Interviewer: The target is an EF-hand domain-containing protein from Gammaproteobacteria: MYRVTLVCKGLNHSVGSKVSNYILEEFKEHRNWHINPQCKWLNNILKFTSETDFDDDGQATLDEFGDCLVACVEDYCDSKITIESVEKVGRGI

The starting antibody Fv is: VH: QVQLQESGAELVRPGASVKLSCKASGYTSTLSFMNWVKQRPGQGLEWIGNIKPKYSKTNYNQKFKDKATLTVDKSSNTAYIQLSSPTSEDSAVYYCTRRGWRGFYWGQGTTLTVSA VL: DIQLTQSPALMSASPGEKVTMTCSASSSINNVYWYQQKPRSSPKPWIYLTSDLISGVPARFSGSGSGTSYSLTISSMEAEDAATYYCQQSSKSPLTFGGGTKLELK

The predicted pose of the binder on its target:
């Protein structure tokens, strides 16, 4: 299982908490192949983590997060998403 | 992936109101902004505006505020653009687009011809 | 509104030539997006966030720039690269596109 951690910078501070909640709900309800999704807004950084059986380079997780992000903002999102880490993780950790 | 199916080509007389449609399928429940873009022959691309299907919220390019009305039918996941009082300047290809992380994903376009 | 000015409006290149086209913004923006359009087709995403290639775009393409000055470069022209290229900004509403650069095979 691969744990992908994403960092998103450049979101307007007024919408960060609302965006984090929206993305978390979207992953829980509509992207159930992502296990243990977490999304936190802190210090003007949006940090997302989830686990999949297949995303060994983080690109699929980045694309799904990014599409979810642009869907929930009302204005343009010119924010930058980077892959902070991709970790191979075992059962029960 | 999201697929965008636009309505067929239209030929209208000046002043006859016209409504073009764009049906989204695939991950449309993830609620992308649906955009409309105009392209006239020999002229570039012009963003008309967008609508977010879940919230029915619209943003317009001020150039098109009095020309275009964007609406959505949430039950069919279909976006619409209505053009008021068409003139020959409204003859163009109209694209619906979805904004994704990597830019716009485009429908095939609908050709509108306004003839005398 | 942010005006994007693409230069040149029309250019030709022989196979193997280096091609550079520009996109200039009327005020500072964060990034540009590039689209390739061939006749009778809708625009296709080509480069996003100034410099990142869309999957399947040949490595001979590159994008660069910041502030008000951006460019698309083809390191070695190929016949399939003949198309019209549009830049787009999404830093401020309304979204705006450049006027396009038509690239022809010489």
């Amino acid at each position: 299982m691969y744990r992908v951690t994403l960092v998103c910078k450049g979101l307007n501070h007024s919408v960060g908490s609302k965006v984090s909640n929206y993305i978390l709900e979207e992953f829980k309800e509509h992207r159930n192949w992502h296990i243990n999704p977490q999304c936190k807004w802190l210090n003007n950084i949006l940090k997302f983590t989830s686990e999949t059986d297949f995303d060994d380079d983080g690109q699929a997780t980045l694309d799904e997060f990014g599409d979810c992000l642009v869907a929930c903002v009302e204005d343009y999102c010119d924010s930058k998403i980077t892959i902070e880490s991709v970790e191979k993780v075992g059962r029960g950790i | 992936q999201v697929q965008l199916q636009e309505s067929g080509a239209e030929l209208v007389r000046p002043g006859a109101s016209v409504k073009l449609s764009c049906k989204a399928s695939g991950y449309t429940s993830t609620l992308s902004f649906m955009n409309w873009v105009k392209q006239r022959p020999g002229q570039g691309l012009e963003w008309i505006g967008n609508i977010k299907p879940k919230y029915s919220k619209t943003n317009y390019n001020q150039k098109f505020k009095d020309k275009a009305t964007l609406t959505v039918d949430k039950s069919s996941n279909t976006a619409y653009i209505q053009l008021s009082s068409p003139t020959s300047e409204d003859s163009a290809v109209y694209y619906c687009t979805r904004r994704g992380w990597r830019g716009f994903y485009w429908g095939q376009g609908t050709t509108l011809t306004v003839s005398a | 509104d942010i005006q994007l000015t693409q230069s040149p409006a029309l250019m030709s290149a022989s196979p193997g030539e280096k091609v550079t086209m520009t996109c200039s913004a009327s005020s500072s923006i964060n990034n540009v997006y590039w689209y390739q359009q061939k006749p009778r087709s809708s625009p296709k995403p080509w480069i996003y966030l100034t410099s990142d290639l869309i999957s399947g775009v040949p490595a001979r393409f590159s994008g660069s720039g910041s502030g008000t000055s951006y460019s698309l470069t083809i390191s070695s022209m190929e016949a399939e690269d003949a198309a019209t290229y549009y830049c787009q900004q999404s830093s401020k509403s309304p979204l705006t596109f450049g006027g396009g650069t038509k690239l022809e095979l010489k």

Designer: All the structures and outcomes here are predictions from a model, and none has been checked by experiment.

Interviewer: With sequential numbering along each chain, H: and L: marking the antibody's heavy and light chains, and target residues unprefixed, what does H:Arg102 to Ala do?

Designer: It ranks worse, so the starting design remains the incumbent. The arginine, in CDR-H3, forms a salt bridge with Asp63 on a target helix. Alanine has neither the charge nor the reach for that, although the variant cannot be placed reliably enough to read its contacts.

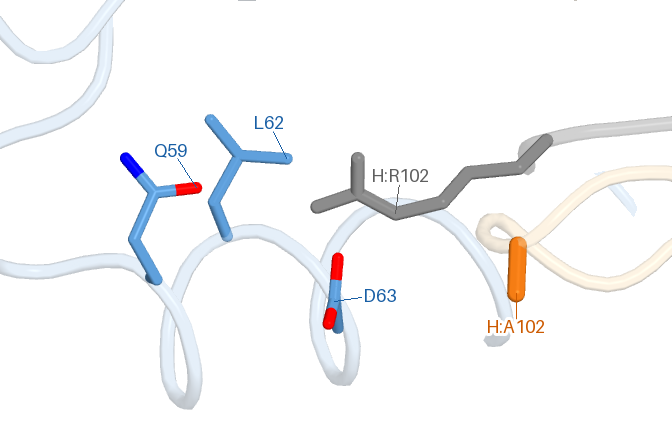
H:Arg102 to Ala, overlaid on the earlier pose near Gln59, Leu62 and Asp63, with the old side chain gray, the new one orange and target residues blue. These views use one predicted model apiece and draw its polar contacts as dashes; only those that persist from model to model count as bonds in the text.

Interviewer: What about H:Leu31 to Lys, H:Gly100 to Thr and H:Trp101 to Tyr together?

Designer: Computed binding goes up sharply, and this becomes the incumbent. H:Tyr101 keeps tryptophan's packing against Leu62, Gly66, Lys80 and Ile81 and its backbone hydrogen bond to Asp67. It gives up Ser79 but adds a hydrogen bond to the Ile81 backbone. In CDR-H1, H:Lys31 rests against His30, whereas leucine only grazes Tyr22 and Ala71. Position H:100 stays marginal, and L:Asn30 loses a hydrogen bond to Asp78. A ring with a polar tip plausibly suits the H:101 site, but no single substitution can take the credit.

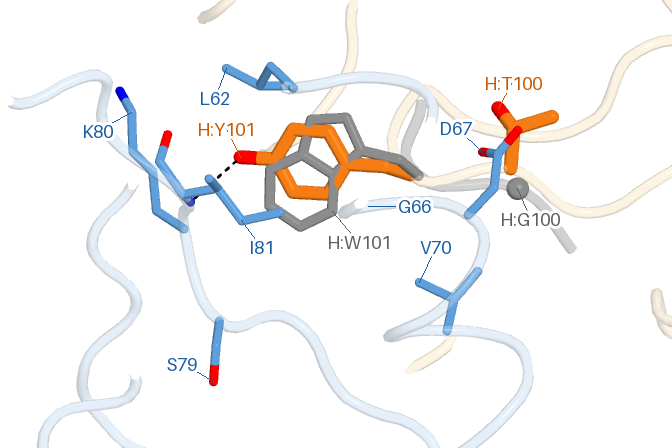
H:Trp101 to Tyr and H:Gly100 to Thr, with Leu62, Gly66, Asp67, Val70, Lys80 and Ile81.

Interviewer: On that background, how do H:Tyr27 to Trp, H:Thr100 to His and L:Leu49 to His fare?

Designer: The modelled interface deteriorates. H:Tyr27 hydrogen-bonds to Arg31 and lies against it and Trp33, while tryptophan finds no lasting contact. In CDR-L2, histidine only skims Asp78 and Lys80, where leucine fits closely. Position H:100 changes little, so either of those losses could be responsible.

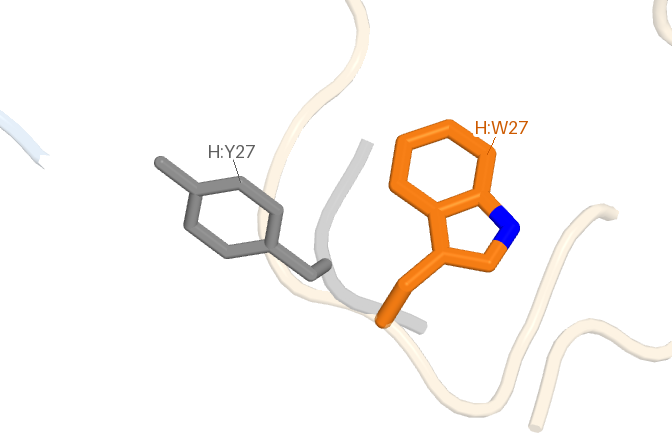
H:Tyr27 to Trp, with the old binder overlaid on the new pose and no target residue near enough to draw.

Interviewer: And L:Leu95 to Phe, in CDR-L3?

Designer: It ranks about the same and is not kept. A glancing contact with Tyr76 becomes a glancing contact with Glu74, so the larger ring seems to find little to hold.

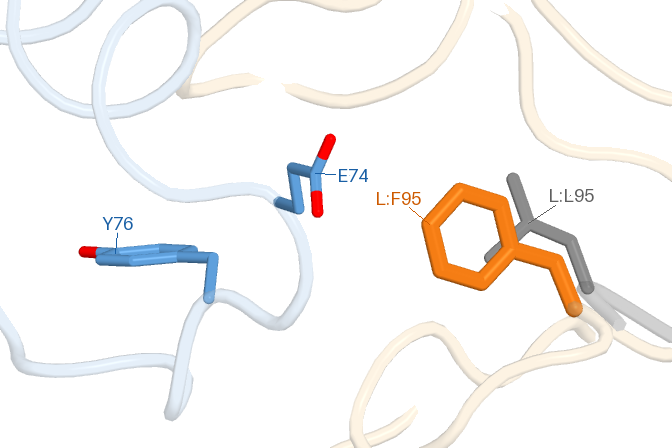
L:Leu95 to Phe, with Glu74 and Tyr76.

Interviewer: What happens with H:Tyr101 to Asn?

Designer: The variant is predicted to bind far more weakly. Its placement is uncertain, but a small polar amide presumably cannot cover the surface that the ring spans across Leu62, Gly66, Lys80 and Ile81, between helix and strand.

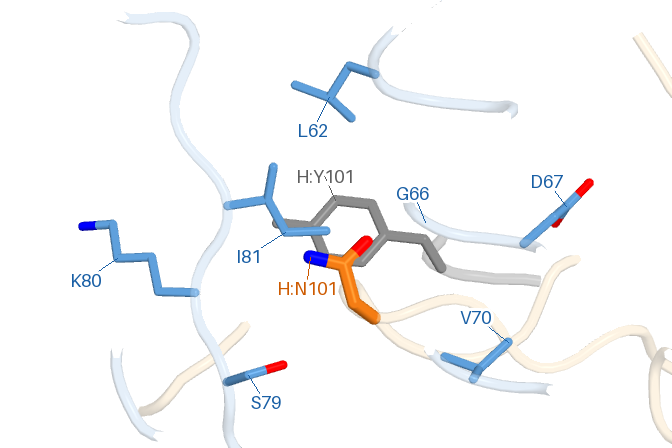
H:Tyr101 to Asn, with Leu62, Gly66, Asp67, Lys80 and Ile81.

Interviewer: How does H:Arg102 to His compare with the incumbent?

Designer: Computed binding goes down. Here arginine both pairs with Asp63 and hydrogen-bonds to Gln59. Histidine touches and hydrogen-bonds to Asp63 but misses Gln59, which suggests that reach matters. Elsewhere, the salt bridge from H:Lys57 to Glu74 disappears, although H:Lys31 gains contact with Tyr22 and L:Asn30 regains its bond to Asp78.

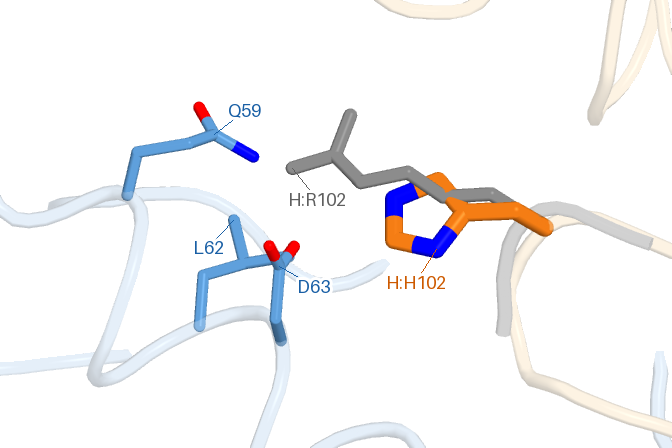
H:Arg102 to His, with Gln59, Leu62 and Asp63.

Interviewer: This round combines H:Arg98 to Ser, H:Thr100 to Val and L:Ser91 to Tyr. What is the result?

Designer: It ranks far worse, with no trustworthy binding geometry. In the incumbent, H:Arg98 forms a salt bridge with Asp67, L:Ser91 hydrogen-bonds to Asp78, and H:Thr100 only brushes the target. Changing the partners of both aspartates may be costly, but the effects cannot be separated.

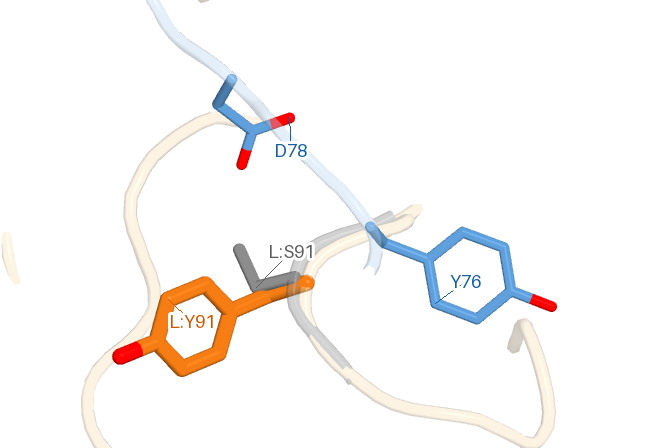
L:Ser91 to Tyr, overlaid on the earlier pose, with Tyr76 and Asp78.

Interviewer: What of H:Tyr27 to Asn, L:Ser90 to Arg and L:Ser93 to Asn?

Designer: Computed binding holds level, and the incumbent stays. H:Asn27 keeps just a faint touch on Arg31, giving up tyrosine's hydrogen bond and packing. Meanwhile L:Arg90 hydrogen-bonds to the Cys77 backbone, which serine does not, and position L:93 remains peripheral. A gain on one chain may offset a loss on the other.

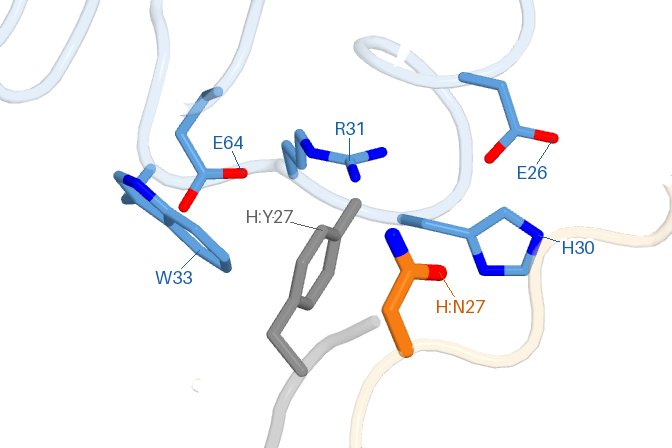
H:Tyr27 to Asn, with Glu26, His30, Arg31 and Trp33.

Interviewer: And H:Arg102 to Ser?

Designer: That is predicted to diminish binding greatly. The links to Gln59 and Asp63 both vanish, and serine makes no stable contact in their place. Its hydroxyl can donate a hydrogen bond, but probably sits too close to the backbone to reach either partner.

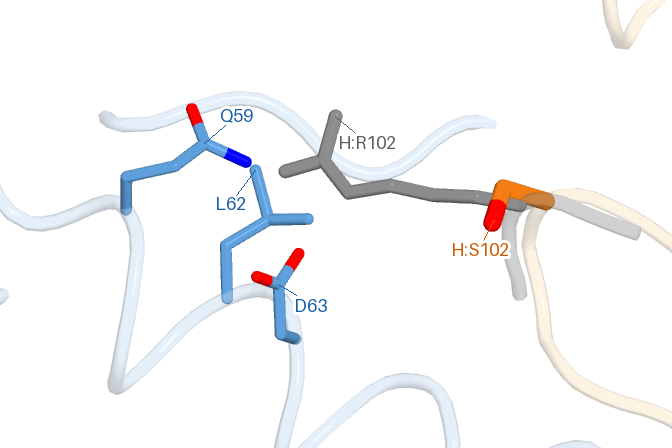
H:Arg102 to Ser, with Gln59, Leu62 and Asp63.

Interviewer: What follows from H:Tyr27 to Gly, L:Asn31 to Lys and L:Asp52 to Ile?

Designer: The modelled interface deteriorates severely. Glycine loses the contacts with Arg31 and Trp33, and isoleucine cannot replace the salt bridge from L:Asp52 to Lys80. In CDR-L1, L:Lys31 trades packing against Asp78 for a hydrogen bond to the Cys77 backbone. L:Leu49 also leaves Lys80, and H:Lys57 loses its bridge to Glu74, so the damage may be cumulative.

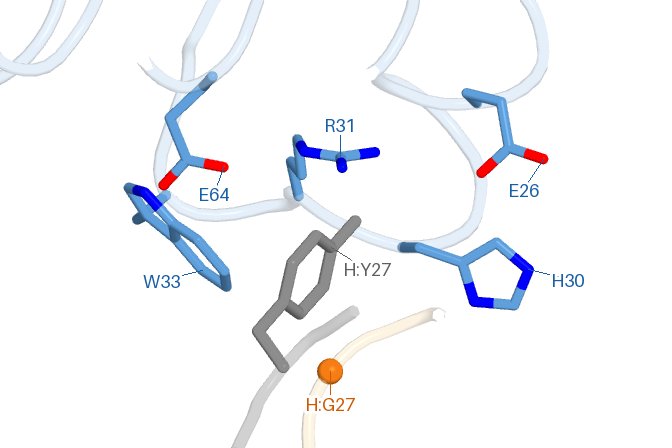
H:Tyr27 to Gly, with Glu26, His30, Arg31 and Trp33.

Interviewer: How does H:Arg98 to Tyr do alone?

Designer: The ranking is essentially unchanged, and arginine stays. The Asp67 salt bridge goes, and tyrosine finds no steady partner. H:Tyr27 also leaves Trp33, but L:Asn30, L:Asn31 and L:Tyr33 make new contacts with Asp78. These may compensate, so that salt bridge appears replaceable.

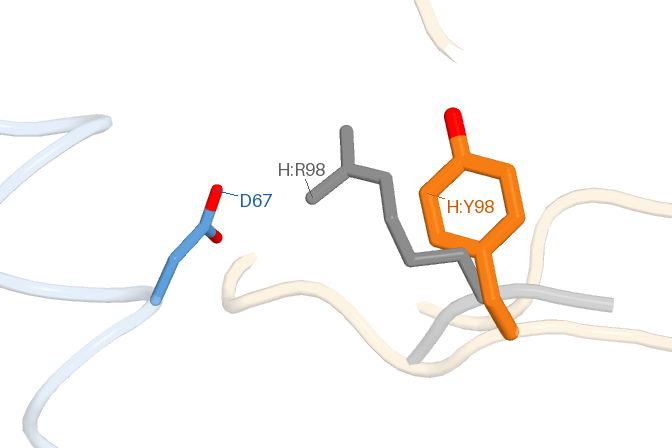
H:Arg98 to Tyr, with Asp67.

Interviewer: What about H:Ser29 to Pro, in CDR-H1?

Designer: This design is predicted to bind more tightly and becomes the incumbent. Serine has no consistent contact, whereas proline nestles against Asp67, Cys68 and Ala71 on the helix. Nearby, the H:Thr30 backbone gains hydrogen bonds to Tyr22 and Glu26, and H:Tyr27 bonds to Glu26 while leaving Trp33. Proline supplies a compact nonpolar surface and restricts the backbone, which may help position its neighbours.

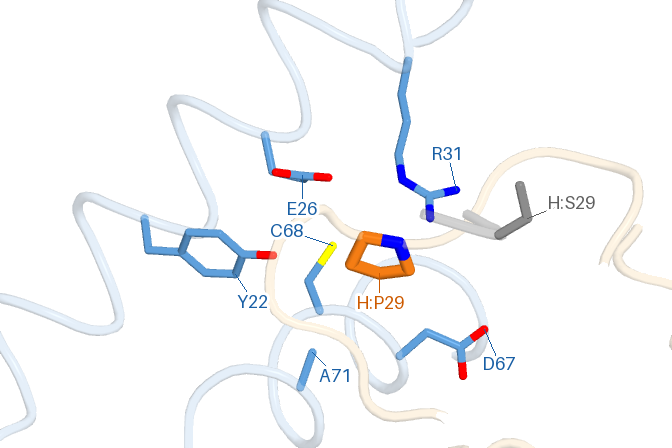
H:Ser29 to Pro, with the old binder overlaid on the new pose near Tyr22, Glu26, Asp67, Cys68 and Ala71.

Interviewer: From there, what do H:Tyr27 to Phe, H:Arg102 to Gly and L:Ser90 to Asn do?

Designer: Computed binding drops steeply. Phenylalanine, lacking the hydroxyl, loses the bond to Glu26 along with the packing against His30 and Arg31. Glycine abandons Gln59 and Asp63. Position L:90 stays at the fringe, while H:Thr30 loosens its hold on Tyr22 and Glu26. The earlier rounds make H:Gly102 a likely contributor, though it is not isolated here.

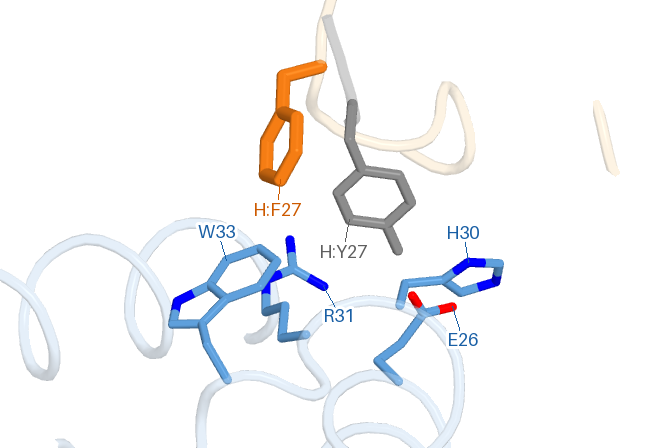
H:Tyr27 to Phe, with Glu26, His30, Arg31 and Trp33.

Interviewer: And H:Pro29 to Ser and H:Lys31 to Leu, both reversions, with H:Thr100 to Arg?

Designer: It ranks on a par with the incumbent, which is retained. Proline's helix contacts disappear. H:Lys31, by now lying against Tyr22, Ala71 and Cys72, gives way to a leucine against His30. However, H:Arg100 forms a salt bridge with Asp67, which threonine merely grazes, and packing grows at Val70 and Tyr76. Those gains plausibly balance the losses.

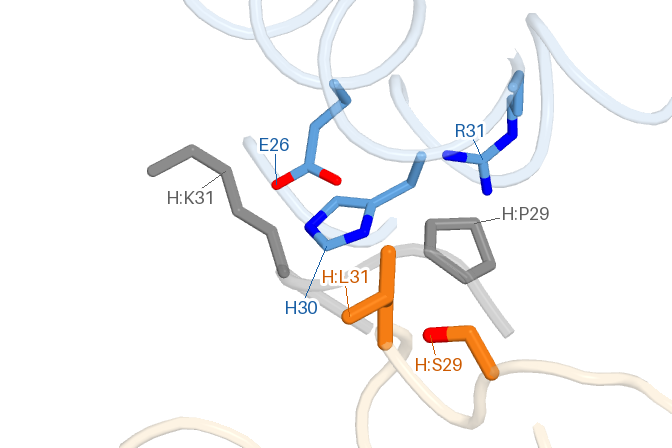
H:Lys31 to Leu and H:Pro29 to Ser, with the old binder overlaid on the new pose near Glu26, His30 and Arg31.

Interviewer: How about H:Lys31 to Ile, H:Ser32 to Trp and H:Arg99 to Trp?

Designer: Together they are predicted to diminish binding. H:Ile31 meets Glu26 instead of lysine's partners, and H:Trp32 settles on nothing. H:Trp99 lies against Val70 and Tyr76 but forfeits arginine's hydrogen bond to the Glu74 backbone. The antibody shifts, perhaps to accommodate the bulk, gaining some contacts elsewhere while H:Tyr27 loses Glu26, His30 and Arg31.

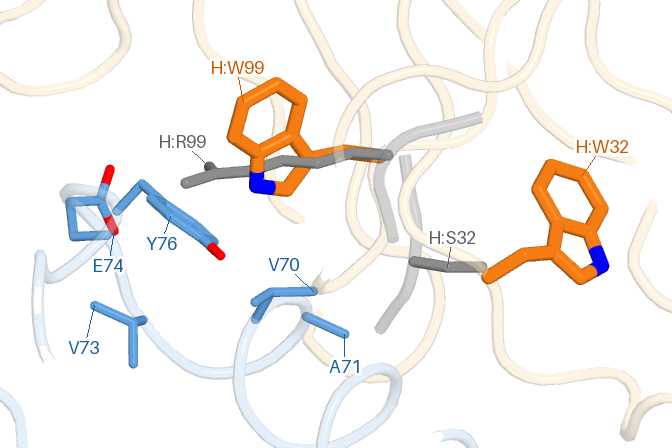
H:Arg99 to Trp and H:Ser32 to Trp, with Val70, Ala71, Glu74 and Tyr76.

Interviewer: What does H:Arg102 to Tyr do?

Designer: Predicted binding stays about the same, so arginine is kept. Tyrosine hydrogen-bonds to both Gln59 and Asp63 and preserves the packing against Asp63. Set beside alanine, serine and histidine, this suggests that engaging both residues matters more than carrying a positive charge.

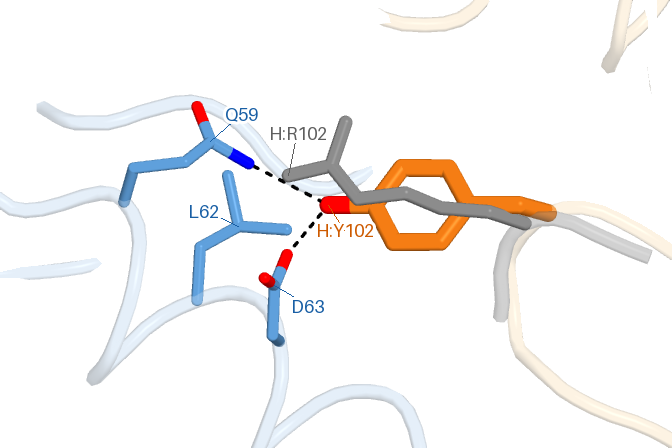
H:Arg102 to Tyr, with Gln59, Leu62 and Asp63.

Interviewer: And L:Ser90 to Asn by itself?

Designer: It ranks worse. Both side chains only skim the target around Asp75, so the local contacts do not explain the result. On the other chain, H:Thr30 and H:Lys31 lose their backbone hydrogen bonds to Tyr22, which hints at an indirect effect.

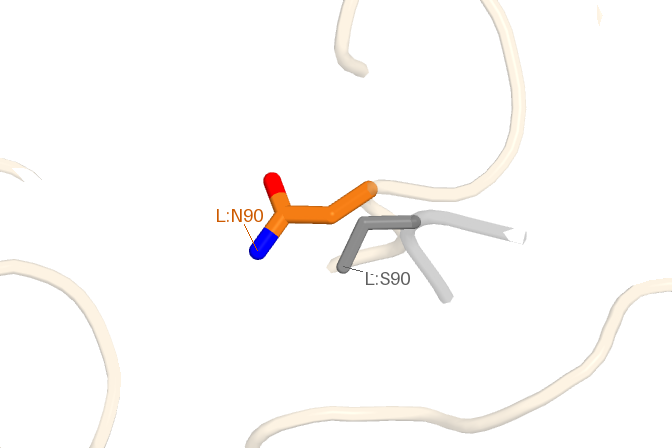
L:Ser90 to Asn, with no target residue near enough to draw.

Interviewer: Which design is best overall?

Designer: The one carrying H:Ser29 to Pro, H:Leu31 to Lys, H:Gly100 to Thr and H:Trp101 to Tyr. It ranks far better than the start, and its interface is predicted with confidence.

Its sequence is: VH: QVQLQESGAELVRPGASVKLSCKASGYTPTKSFMNWVKQRPGQGLEWIGNIKPKYSKTNYNQKFKDKATLTVDKSSNTAYIQLSSPTSEDSAVYYCTRRTYRGFYWGQGTTLTVSA VL: DIQLTQSPALMSASPGEKVTMTCSASSSINNVYWYQQKPRSSPKPWIYLTSDLISGVPARFSGSGSGTSYSLTISSMEAEDAATYYCQQSSKSPLTFGGGTKLELK

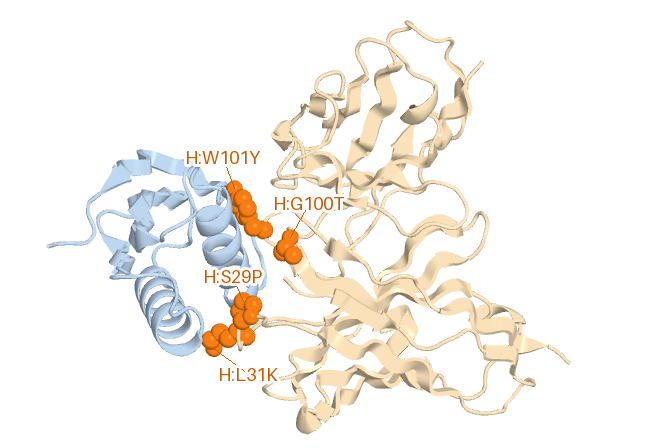
The whole final complex, with the target pale blue, the binder pale orange and side chains that differ from the start as orange spheres.

Interviewer: So what does this target want from a binder?

Designer: In CDR-H3, the predictions favor an aromatic ring at H:101 spanning Leu62, Gly66, Val70 and Ile81, with tyrosine also bonding to the Ile81 backbone. At H:102 they favor a long hydrogen-bond donor, arginine or tyrosine, that reaches both Gln59 and Asp63. In CDR-H1 they favor proline at H:29 against the helix, with H:Tyr27, H:Thr30 and H:Lys31 engaging the patch around Tyr22 and Glu26.

Complementary charges surround these sites: H:Lys57 with Glu74, L:Asp52 with Lys80, and H:Arg98 with Asp67. The first two are never changed alone, and the last can give way to tyrosine at no evident cost.

The predictions argue against short side chains at H:101 and H:102 and against asparagine at L:90. More tentatively, since the substitutions come in groups, they discourage adding tryptophans at H:32 and H:99 together, or giving up the contacts of H:Tyr27 without enough gained elsewhere.